# Tuning an antibody against a Fromanvirus minor tail protein

Our target was a Fromanvirus minor tail protein, or possibly one domain of it: MEEYDFALRYEGRMEPEGPWIEVLVPATSLEEAQAGYDLSLPTMEGNENLRNLEVVYTPKIKWSVWPQ

We began with this antibody Fv: VH: EVQLLESGGGLEQPGGSLRLSCVVSGFTISDFHMNWVRQAPGKGLEWVAIIPKGTNNRYHADSVKGRFTISRDDSKNTLFLQMNNLRAEDTAVYYCTTGGFGTGDDYYDFWGQGTLVTVSS VL: DIVMTQSPLSLPVSPGEPASISCRSTQSLLLLFEEHLDWYLQKPGQSPQLLIYLASKRYSGVPDRFSGSGSGTYFTLKISRVEAEDFGVYYCVQTVQLPFTFGQGTKLEIK

The predicted pose of the binder on its target:
Amino acid sequence: MEEYDFALRYEGRMEPEGPWIEVLVPATSLEEAQAGYDLSLPTMEGNENLRNLEVVYTPKIKWSVWPQ
Amino acid sequence: EVQLLESGGGLEQPGGSLRLSCVVSGFTISDFHMNWVRQAPGKGLEWVAIIPKGTNNRYHADSVKGRFTISRDDSKNTLFLQMNNLRAEDTAVYYCTTGGFGTGDDYYDFWGQGTLVTVSS
Amino acid sequence: DIVMTQSPLSLPVSPGEPASISCRSTQSLLLLFEEHLDWYLQKPGQSPQLLIYLASKRYSGVPDRFSGSGSGTYFTLKISRVEAEDFGVYYCVQTVQLPFTFGQGTKLEIK
């Protein structure tokens, strides 16, 4: 059972001097996120308008009952 | 000249095993995304497995996960598919292919002619 | 998994007529500012061959009568004037995430 949510994260810009935009692509598992990274990484090397490709994660949200 | 030559297909019983080979000439397989794609008789195309360019990571379709294993021998420039615990639904022509993955000028469309795997009782 | 749905599944056409094939995905195919949708033709008895990659780019050697368009979840392949060598089964495929998934195919056949 996974204790985390995973995503593929990168930054892109529409033009060479434009602002960088962060993009988060949710994944259903670490394997899916890693596969996305592996497929995307070679593309990054040839494009100056893309950067900071990473697999990222966060603990799953846990809700607690508010004490009355 | 680019060639992808699949072999190892044939007739097997359910529960049996086969090993497919794809011998490549004209390019270095570790420089490309290398896939297996299959096509059941009279049906459409189904992706089976990939080793992404520049990695030793292997990814498989859920329908074959745990039964099939993609692998690569760089010294022989050969891609393999080890197929264990075969089922009737695995009956298909199996293609070795780069697919058309990538961006810009990196798109290369190389396919073998395919090798037929038949699984029947 | 991303489901790819092609329409129509069979397309009878006379040579010289235009043809249009659509492909719809259950989620966006946008990644790295590209639409990860490719079009293939499989002629009888042959391996698939790439026509269009990244939604709209013609692969090397593909005639300019083939064009692709679309974004997000809806994509179209058009043939401006069908030639004899164009008959066969056309597939779209998404390559935005694993598993890569193909449409069901559209059989372009002589009317």
């Amino acid at each position: 059972m996974e204790e985390y949510d995973f995503a593929l994260r990168y930054e892109g810009r529409m033009e060479p001097e434009g602002p960088w935009i962060e993009v988060l692509v949710p994944a259903t598992s670490l394997e899916e996120a890693q596969a996305g990274y592996d497929l995307s990484l070679p593309t990054m090397e040839g494009n100056e308008n893309l950067r900071n490709l990473e697999v990222v994660y966060t603990p799953k949200i846990k809700w607690s009952v508010w004490p009355q | 000249e680019v060639q992808l030559l699949e072999s190892g297909g044939g007739l097997e019983q359910p529960g049996g095993s086969l090993r497919l080979s794809c011998v490549v000439s004209g390019f270095t397989i570790s420089d490309f995304h290398m896939n297996w794609v299959r096509q059941a008789p009279g049906k459409g195309l189904e992706w089976v497995a990939i080793i992404p360019k520049g990695t030793n990571n292997r990814y498989h379709a859920d329908s074959v996960k745990g039964r099939f294993t993609i692998s690569r021998d760089d010294s022989k420039n050969t891609l393999f598919l080890q197929m264990n615990n075969l089922r009737a639904e695995d009956t298909a022509v199996y293609y070795c292919t780069t697919g058309g993955f990538g961006t810009g000028d990196d798109y290369y469309d190389f396919w073998g002619q395919g090798t037929l795997v038949t699984v029947s009782s | 998994d991303i489901v790819m749905t092609q329409s129509p599944l069979s397309l009878p056409v006379s040579p010289g007529e235009p043809a249009s094939i659509s492909c719809r995905s259950t989620q966006s195919l946008l990644l790295l500012f590209e639409e990860h949708l490719d079009w293939y033709l499989q002629k009888p008895g042959q391996s698939p061959q790439l026509l269009i990659y990244l939604a709209s780019k013609r692969y090397s050697g593909v005639p300019d009568r083939f064009s692709g368009s679309g974004s997000g979840t809806y994509f179209t392949l058009k043939i401006s004037r069908v030639e004899a060598e164009d008959f066969g089964v056309y597939y779209c495929v998404q390559t935005v995430q694993l598993p890569f998934t193909f449409g069901q195919g559209t059989k372009l056949e002589i009317k």

Let's look at the site. A helical stretch of the target presented acidic E31, E32 and D38, followed by L39, S40, P42 and T43. Nearby lay Y10 on a strand, and M14 and L50 in loops. At the start, CDR-H2 sat over D38, CDR-L3 rested against L39, and CDR-L1 reached toward Y10.

Antibody residues carry VH or VL, and unprefixed residues belong to the target. Numbering is sequential along each chain, with no antibody scheme applied. All the structures and effects here came from prediction, and real binding may differ.

## Mutant 1

With VH G102->V / VL L31->H / VL Q97->R, predicted affinity rose. In CDR-L1, the leucine had only grazed Y10, V25 and S40, whereas histidine hydrogen-bonded to S40. In CDR-L3, arginine turned a faint contact with E32 into a salt bridge. VH V102, in CDR-H3, just brushed T43.

Both new polar interactions made chemical sense, but with the substitutions arriving together, none could claim the gain. All were carried forward as the running best.

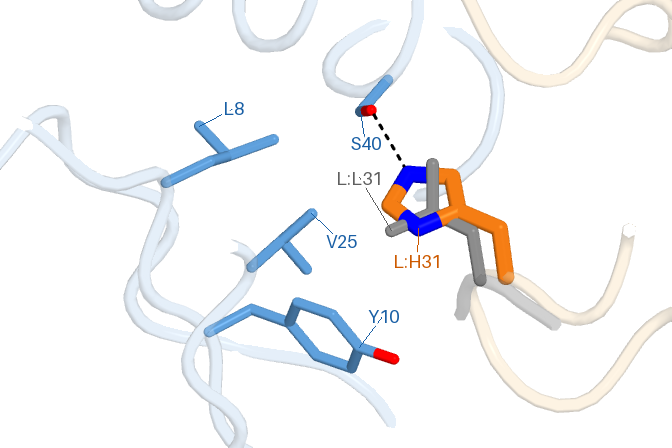
VL L31->H is shown with the old side chain in gray, the new one in orange, and target L8, Y10, V25 and S40 in blue. The close-ups each come from a single predicted structure, whose polar contacts are dashed; the text follows the consensus of the predictions, so the two can differ.

## Mutant 2

VH V102->L / VH G104->N / VL L32->V was predicted to bind more weakly than the running best. Consider VL L32, in CDR-L1: its backbone hydrogen-bonded to Y10 while its side chain nestled among Y10, S40, T43, M44 and L50. The shorter valine kept the hydrogen bond but stopped packing against S40 and T43, so it may have underfilled the space. In CDR-H3, VH L102 lost touch with the target and VH N104 only skimmed T43. Nothing was kept.

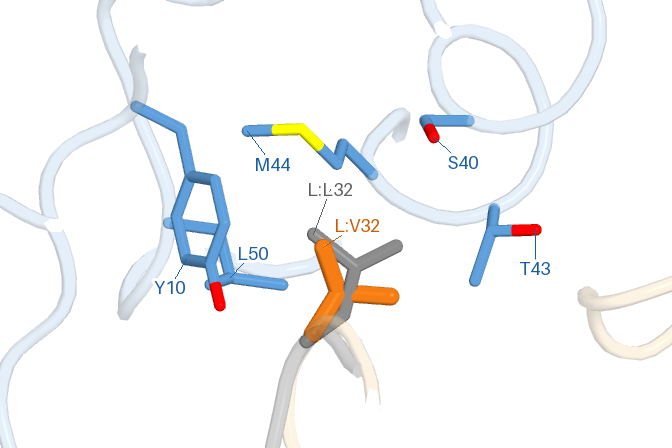
VL L32->V is shown with target Y10, S40, T43, M44 and L50.

## Mutant 3

Predicted affinity fell sharply with VH Y59->T / VL F100->Y. The CDR-H2 tyrosine had lain across E31, A35 and D38, hydrogen-bonding to D38 and the backbone of A35. Threonine also has a hydroxyl, but lacks the ring's reach and surface, and it hardly met A35. VL Y100, in CDR-L3, still packed against L39 as phenylalanine had. That made VH 59 the likelier culprit, and the running best stood.

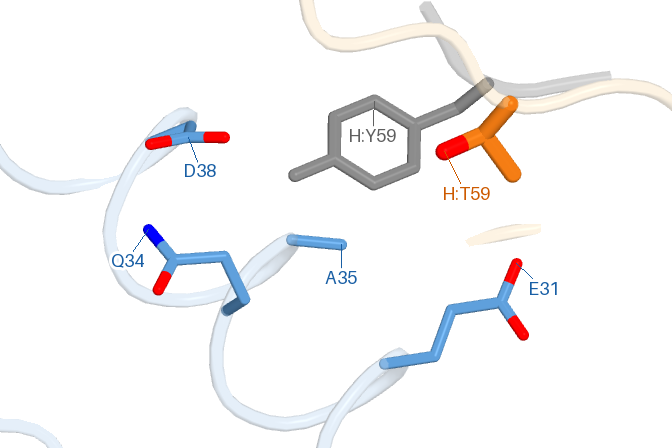
VH Y59->T is shown with target E31, Q34, A35 and D38.

## Mutant 4

VH V102->I / VL H31->Y / VL F100->Y was predicted to bind more weakly. VL Y31 preserved the hydrogen bond to S40 and added packing with Y10, V25 and S40, while VH I102 gained a backbone hydrogen bond to T43. But look at the neighbor: VL L32 lost its packing with S40 and M44, perhaps crowded by the larger ring. VL Y100 also drew away from L39. The additions apparently did not cover the losses, and the mutant was dropped.

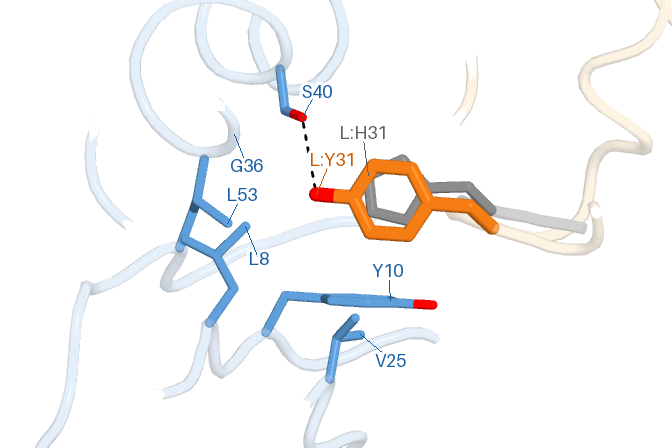
VL H31->Y is shown with target L8, Y10, V25, G36, S40 and L53.

## Mutant 5

For VH T103->G / VL L32->N / VL R97->I, predicted affinity fell steeply. The complex could not be modelled reliably, so we can reason only from what was removed. VH T103 had lightly touched P42 and T43, and VL R97 had paired with E32, something isoleucine cannot do. Putting a polar amide in the largely hydrophobic seat of VL L32 was a plausible cause, though not an isolated one. The running best stayed.

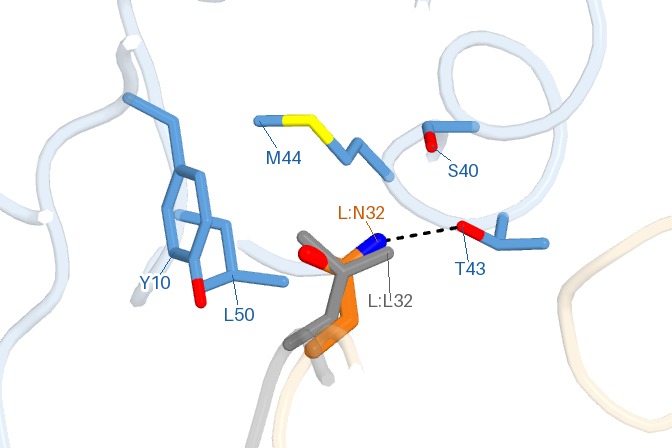
VL L32->N is shown with target Y10, S40, T43, M44 and L50.

## Mutant 6

VH T55->H / VH N57->Y / VH G104->N was predicted to bind much more weakly. In CDR-H2, VH H55 packed against D38 as threonine had, but VH Y57 gave up asparagine's hydrogen bond to D38 and leaned on Q34. VL L32 also lost contact with M44.

Meanwhile VH N104 went from glycine's glancing contacts to hydrogen bonds with N47 and the E45 backbone. The result hinted that holding D38 mattered more than engaging that loop. None of these substitutions went forward.

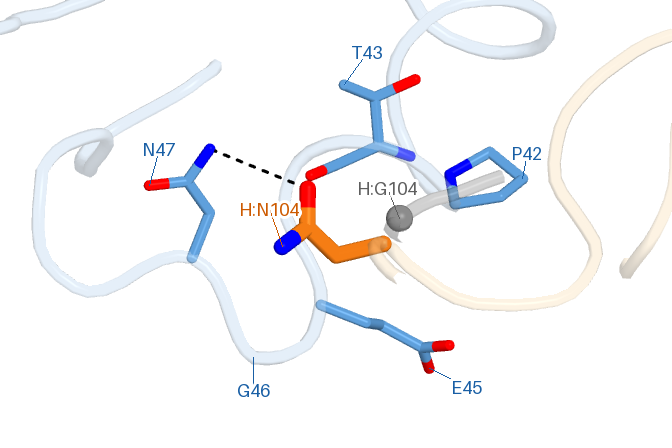
VH G104->N is shown with target P42, T43, E45, G46 and N47.

## Mutant 7

VH T103->S / VH G104->F / VL F100->Y left predicted affinity about the same. VH S103 traded light contact with P42 and T43 for packing against E45. VH F104 rested on N47 and formed backbone hydrogen bonds with P42 and E45, and VL Y100 stayed on L39.

So CDR-H3 could engage this loop more closely with no net benefit. The tyrosine at VL 100 also looked tolerable, which strengthened the case against VH T59 in mutant 3. The running best was retained.

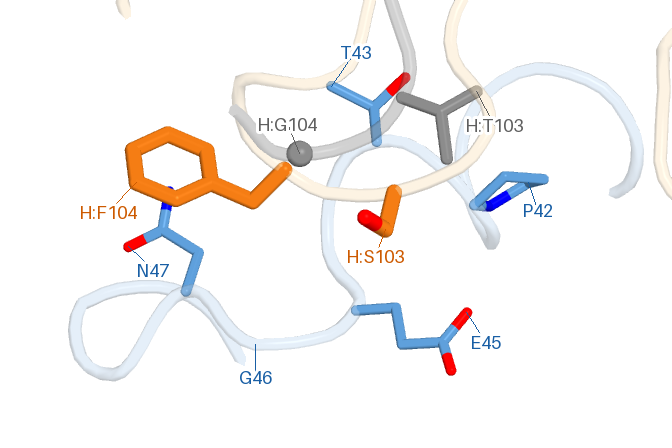
VH T103->S / VH G104->F is shown with target P42, T43, E45, G46 and N47.

## Mutant 8

VH N57->R / VH F101->G / VL T95->I was predicted to bind more tightly. Where asparagine had hydrogen-bonded to D38, arginine formed a salt bridge and also packed against Q34. A long, positive side chain is a natural partner for an acidic helix face.

VH 101, in CDR-H3, and VL 95, in CDR-L3, had no lasting target contact before or after, though they could have influenced loop shape. The credit could not be divided, and the whole set entered the running best.

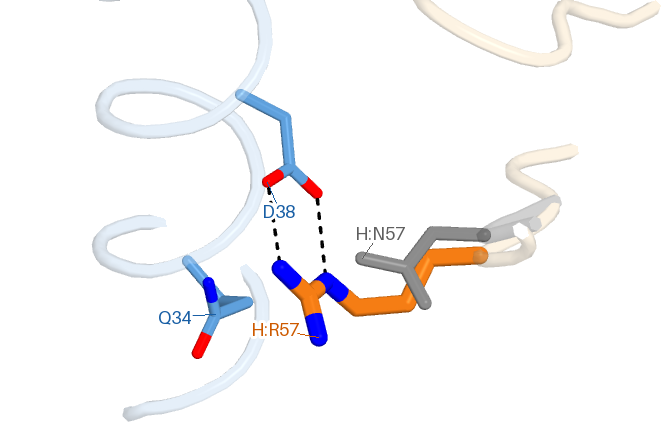
VH N57->R is shown with target Q34 and D38.

## Mutant 9

With VH T55->W / VH Y59->T came a large fall in predicted affinity. Tryptophan extended threonine's packing on D38 to Y37 and added a hydrogen bond to D38. Yet VH T59 again only grazed A35, giving up the tyrosine's packing and its hydrogen bonds to D38 and the backbone of Q34 and A35. A new partner for D38 did not seem to replace that broad grip, and the mutant was set aside.

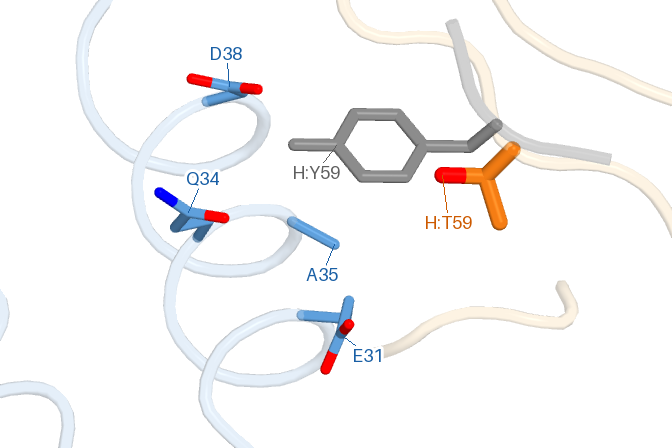
VH Y59->T is shown with target E31, Q34, A35 and D38.

## Mutant 10

VH T55->K / VH Y59->T / VL L98->Y was predicted to bind far more weakly. VH K55 packed against D38 without forming a salt bridge, despite its charge. In CDR-L3, VL Y98 covered A35 as well as the leucine's partner, L39. But VH T59 once more lost nearly all contact with the helix, VL R97 let go of E32, and VL F33 left L50. Threonine at VH 59 had now accompanied large losses in different company. We kept the running best.

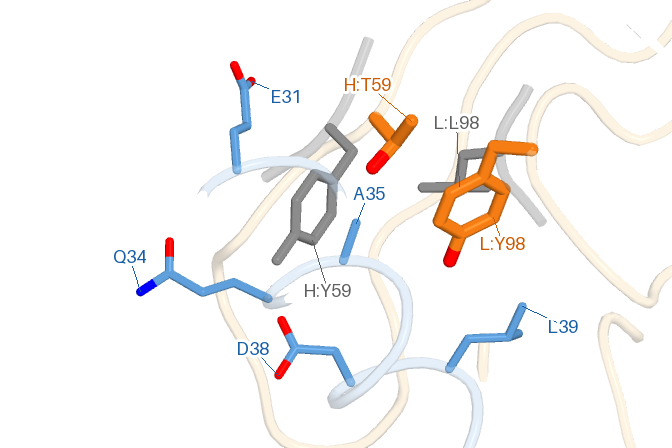
VH Y59->T / VL L98->Y is shown with target E31, Q34, A35, D38 and L39.

## Mutant 11

Predicted affinity was essentially unchanged by VH R57->N / VL R97->S. The salt bridges to D38 and E32 both disappeared, along with the packing on Q34, although VH N57 still hydrogen-bonded to D38.

Why so little cost? Exposed salt bridges often earn little, because water already solvates their charges well. This suggested that a neutral donor could serve D38, and cautioned against crediting the earlier gains to the arginines. Both nevertheless stayed in the running best.

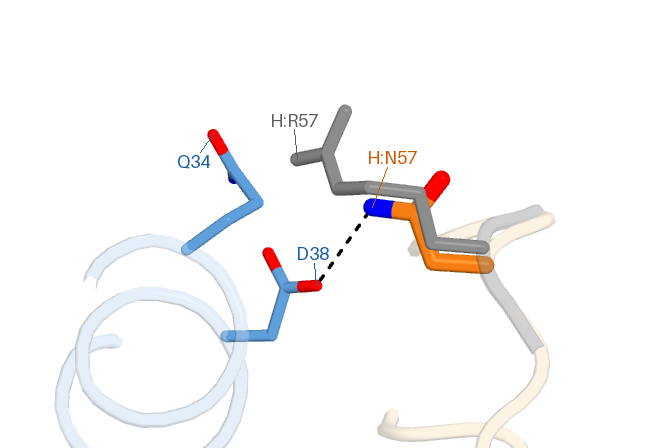
VH R57->N is shown with target Q34 and D38.

## Mutant 12

VH T55->L / VH Y59->D sent predicted affinity far down, and no trustworthy binding arrangement emerged. Both original residues had packed against D38. Aspartate removed the tyrosine's ring and hydroxyl, as well as putting negative charge where E31 and D38 could repel it. Loss of the tyrosine fitted every substitution tried there, although VH L55 may have contributed. Neither was adopted.

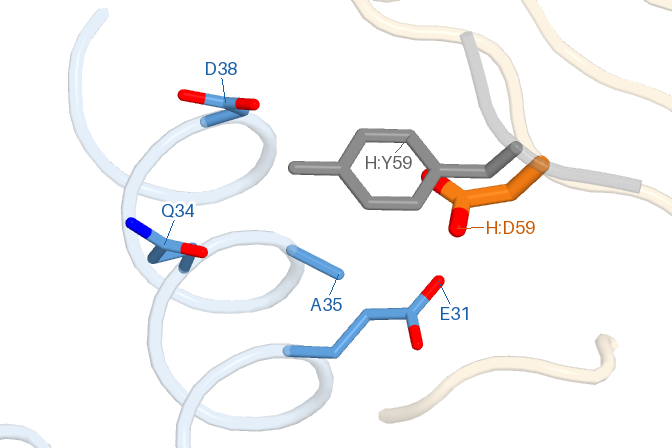
VH Y59->D is shown with target E31, Q34, A35 and D38.

## Mutant 13

VH I29->V / VL E34->K was predicted to bind more tightly. VH 29, in CDR-H1, stayed clear of the target. In CDR-L1, the glutamate had made no stable contact, and lysine merely brushed T43 and N47. Direct contacts did not explain the gain. Reversing a negative charge near an acidic target might have helped, but that remained an inference. This became the running best.

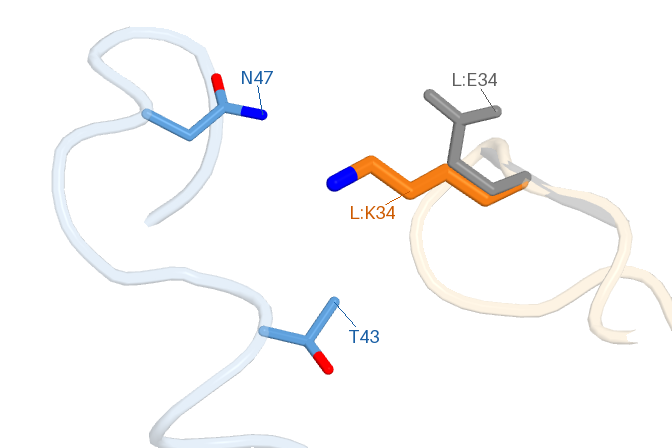
VL E34->K is shown with target T43 and N47.

## Mutant 14

With VH S30->N / VH K53->G / VH G99->I, predicted affinity fell. In the running best, VH K53 of CDR-H2 lay against P42 and formed a salt bridge with E45. Glycine offered neither interaction. VH 30, in CDR-H1, and VH 99, in CDR-H3, remained off the target.

Other contacts shifted too: VH H33 gained interactions with L39 and P42, while packing was lost between VH Y59 and D38 and between VH V102 and T43. The mutant was not kept.

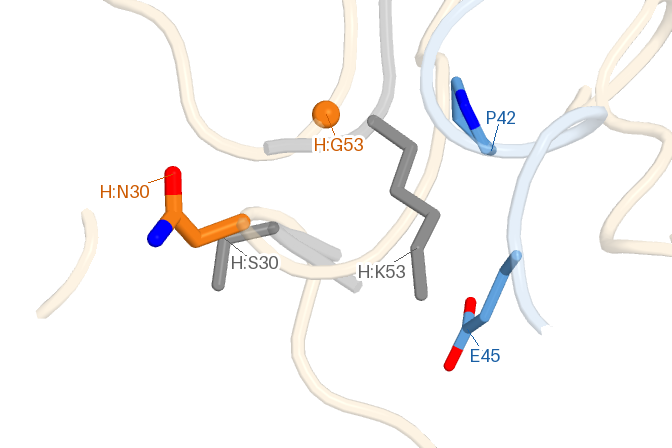
VH S30->N / VH K53->G is shown with target P42 and E45.

## Mutant 15

VH R57->F / VH G104->S / VL L32->F was predicted to bind much more weakly. Its placement on the target was too uncertain to read contacts. VH F57 could offer D38 neither charge nor a side-chain hydrogen bond. Serine may have constrained VH 104, where glycine's backbone had bonded to that of P42. And VL F32 may have fitted the leucine's seat poorly. These possibilities could not be separated, and the running best held.

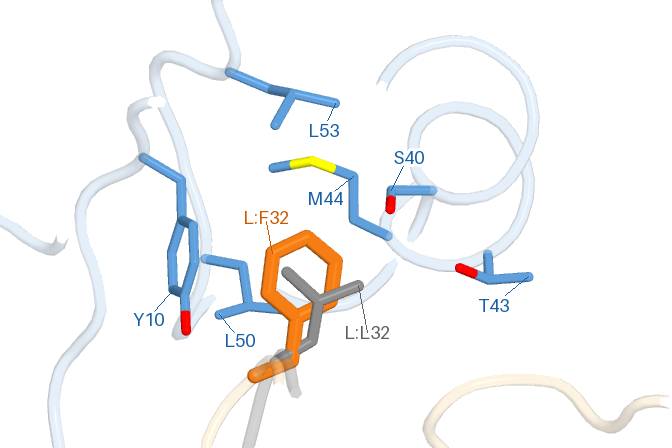
VL L32->F is shown with target Y10, S40, T43, M44, L50 and L53.

## Mutant 16

VH K53->G / VH G99->I / VH Y107->V lowered predicted affinity. Removing the lysine again erased its contacts with P42 and E45, while VH 99 and VH 107, both in CDR-H3, made no stable target contact. VH T103 picked up E45, but VH Y59 and VH V102 lost the same packing as in mutant 14.

The lysine was the obvious suspect, yet VH G99->I accompanied its removal both times and might have disturbed the loop. These substitutions were discarded.

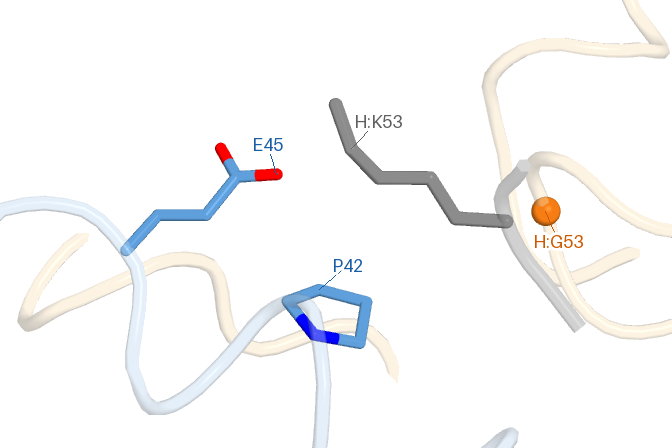
VH K53->G is shown with target P42 and E45.

## The resulting design

The overall best was mutant 13: VH: EVQLLESGGGLEQPGGSLRLSCVVSGFTVSDFHMNWVRQAPGKGLEWVAIIPKGTNRRYHADSVKGRFTISRDDSKNTLFLQMNNLRAEDTAVYYCTTGGGVTGDDYYDFWGQGTLVTVSS VL: DIVMTQSPLSLPVSPGEPASISCRSTQSLLHLFKEHLDWYLQKPGQSPQLLIYLASKRYSGVPDRFSGSGSGTYFTLKISRVEAEDFGVYYCVQIVRLPFTFGQGTKLEIK

It carried VH I29->V / VH N57->R / VH F101->G / VH G102->V and VL L31->H / VL E34->K / VL T95->I / VL Q97->R. It was predicted to bind much more tightly than the starting antibody, with a confidently modelled interface.

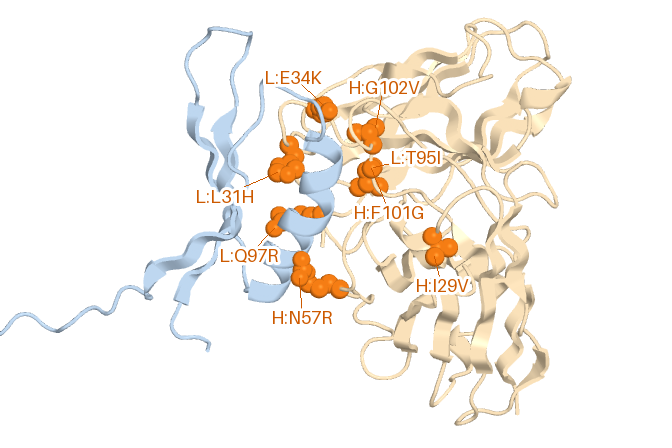
The whole final complex is shown with the target in pale blue, the antibody in pale orange, and side chains that differ from the start as orange spheres.

## What this target wanted

Remember that substitutions came in groups, so each preference is an inference. Above all, the predictions favored tyrosine at VH 59, with a ring to span E31, A35 and D38 and a hydroxyl to bond there. They also favored leucine at VL 32, seated between Y10 and the target's helix. Every mutant replacing either lost predicted affinity.

Around those anchors, the predictions favored arginine or asparagine facing D38 at VH 57, histidine facing S40 at VL 31, and probably lysine reaching P42 and E45 at VH 53. L39 stayed covered by VH H33 and the hydrophobic VL L98 and VL F100, while VL F33 rested on G12, R13 and L50. Positive charge generally seemed welcome, including VH K65 beside E31, though the VL R97 salt bridge looked dispensable and was absent from the final interface.

The predictions argued against short or acidic side chains at VH 59, aromatics at VH 57, and smaller, polar or bulkier residues at VL 32. Extra contacts from CDR-H3 with E45 and N47 brought no evident gain, and additions elsewhere never made up for losing an anchor.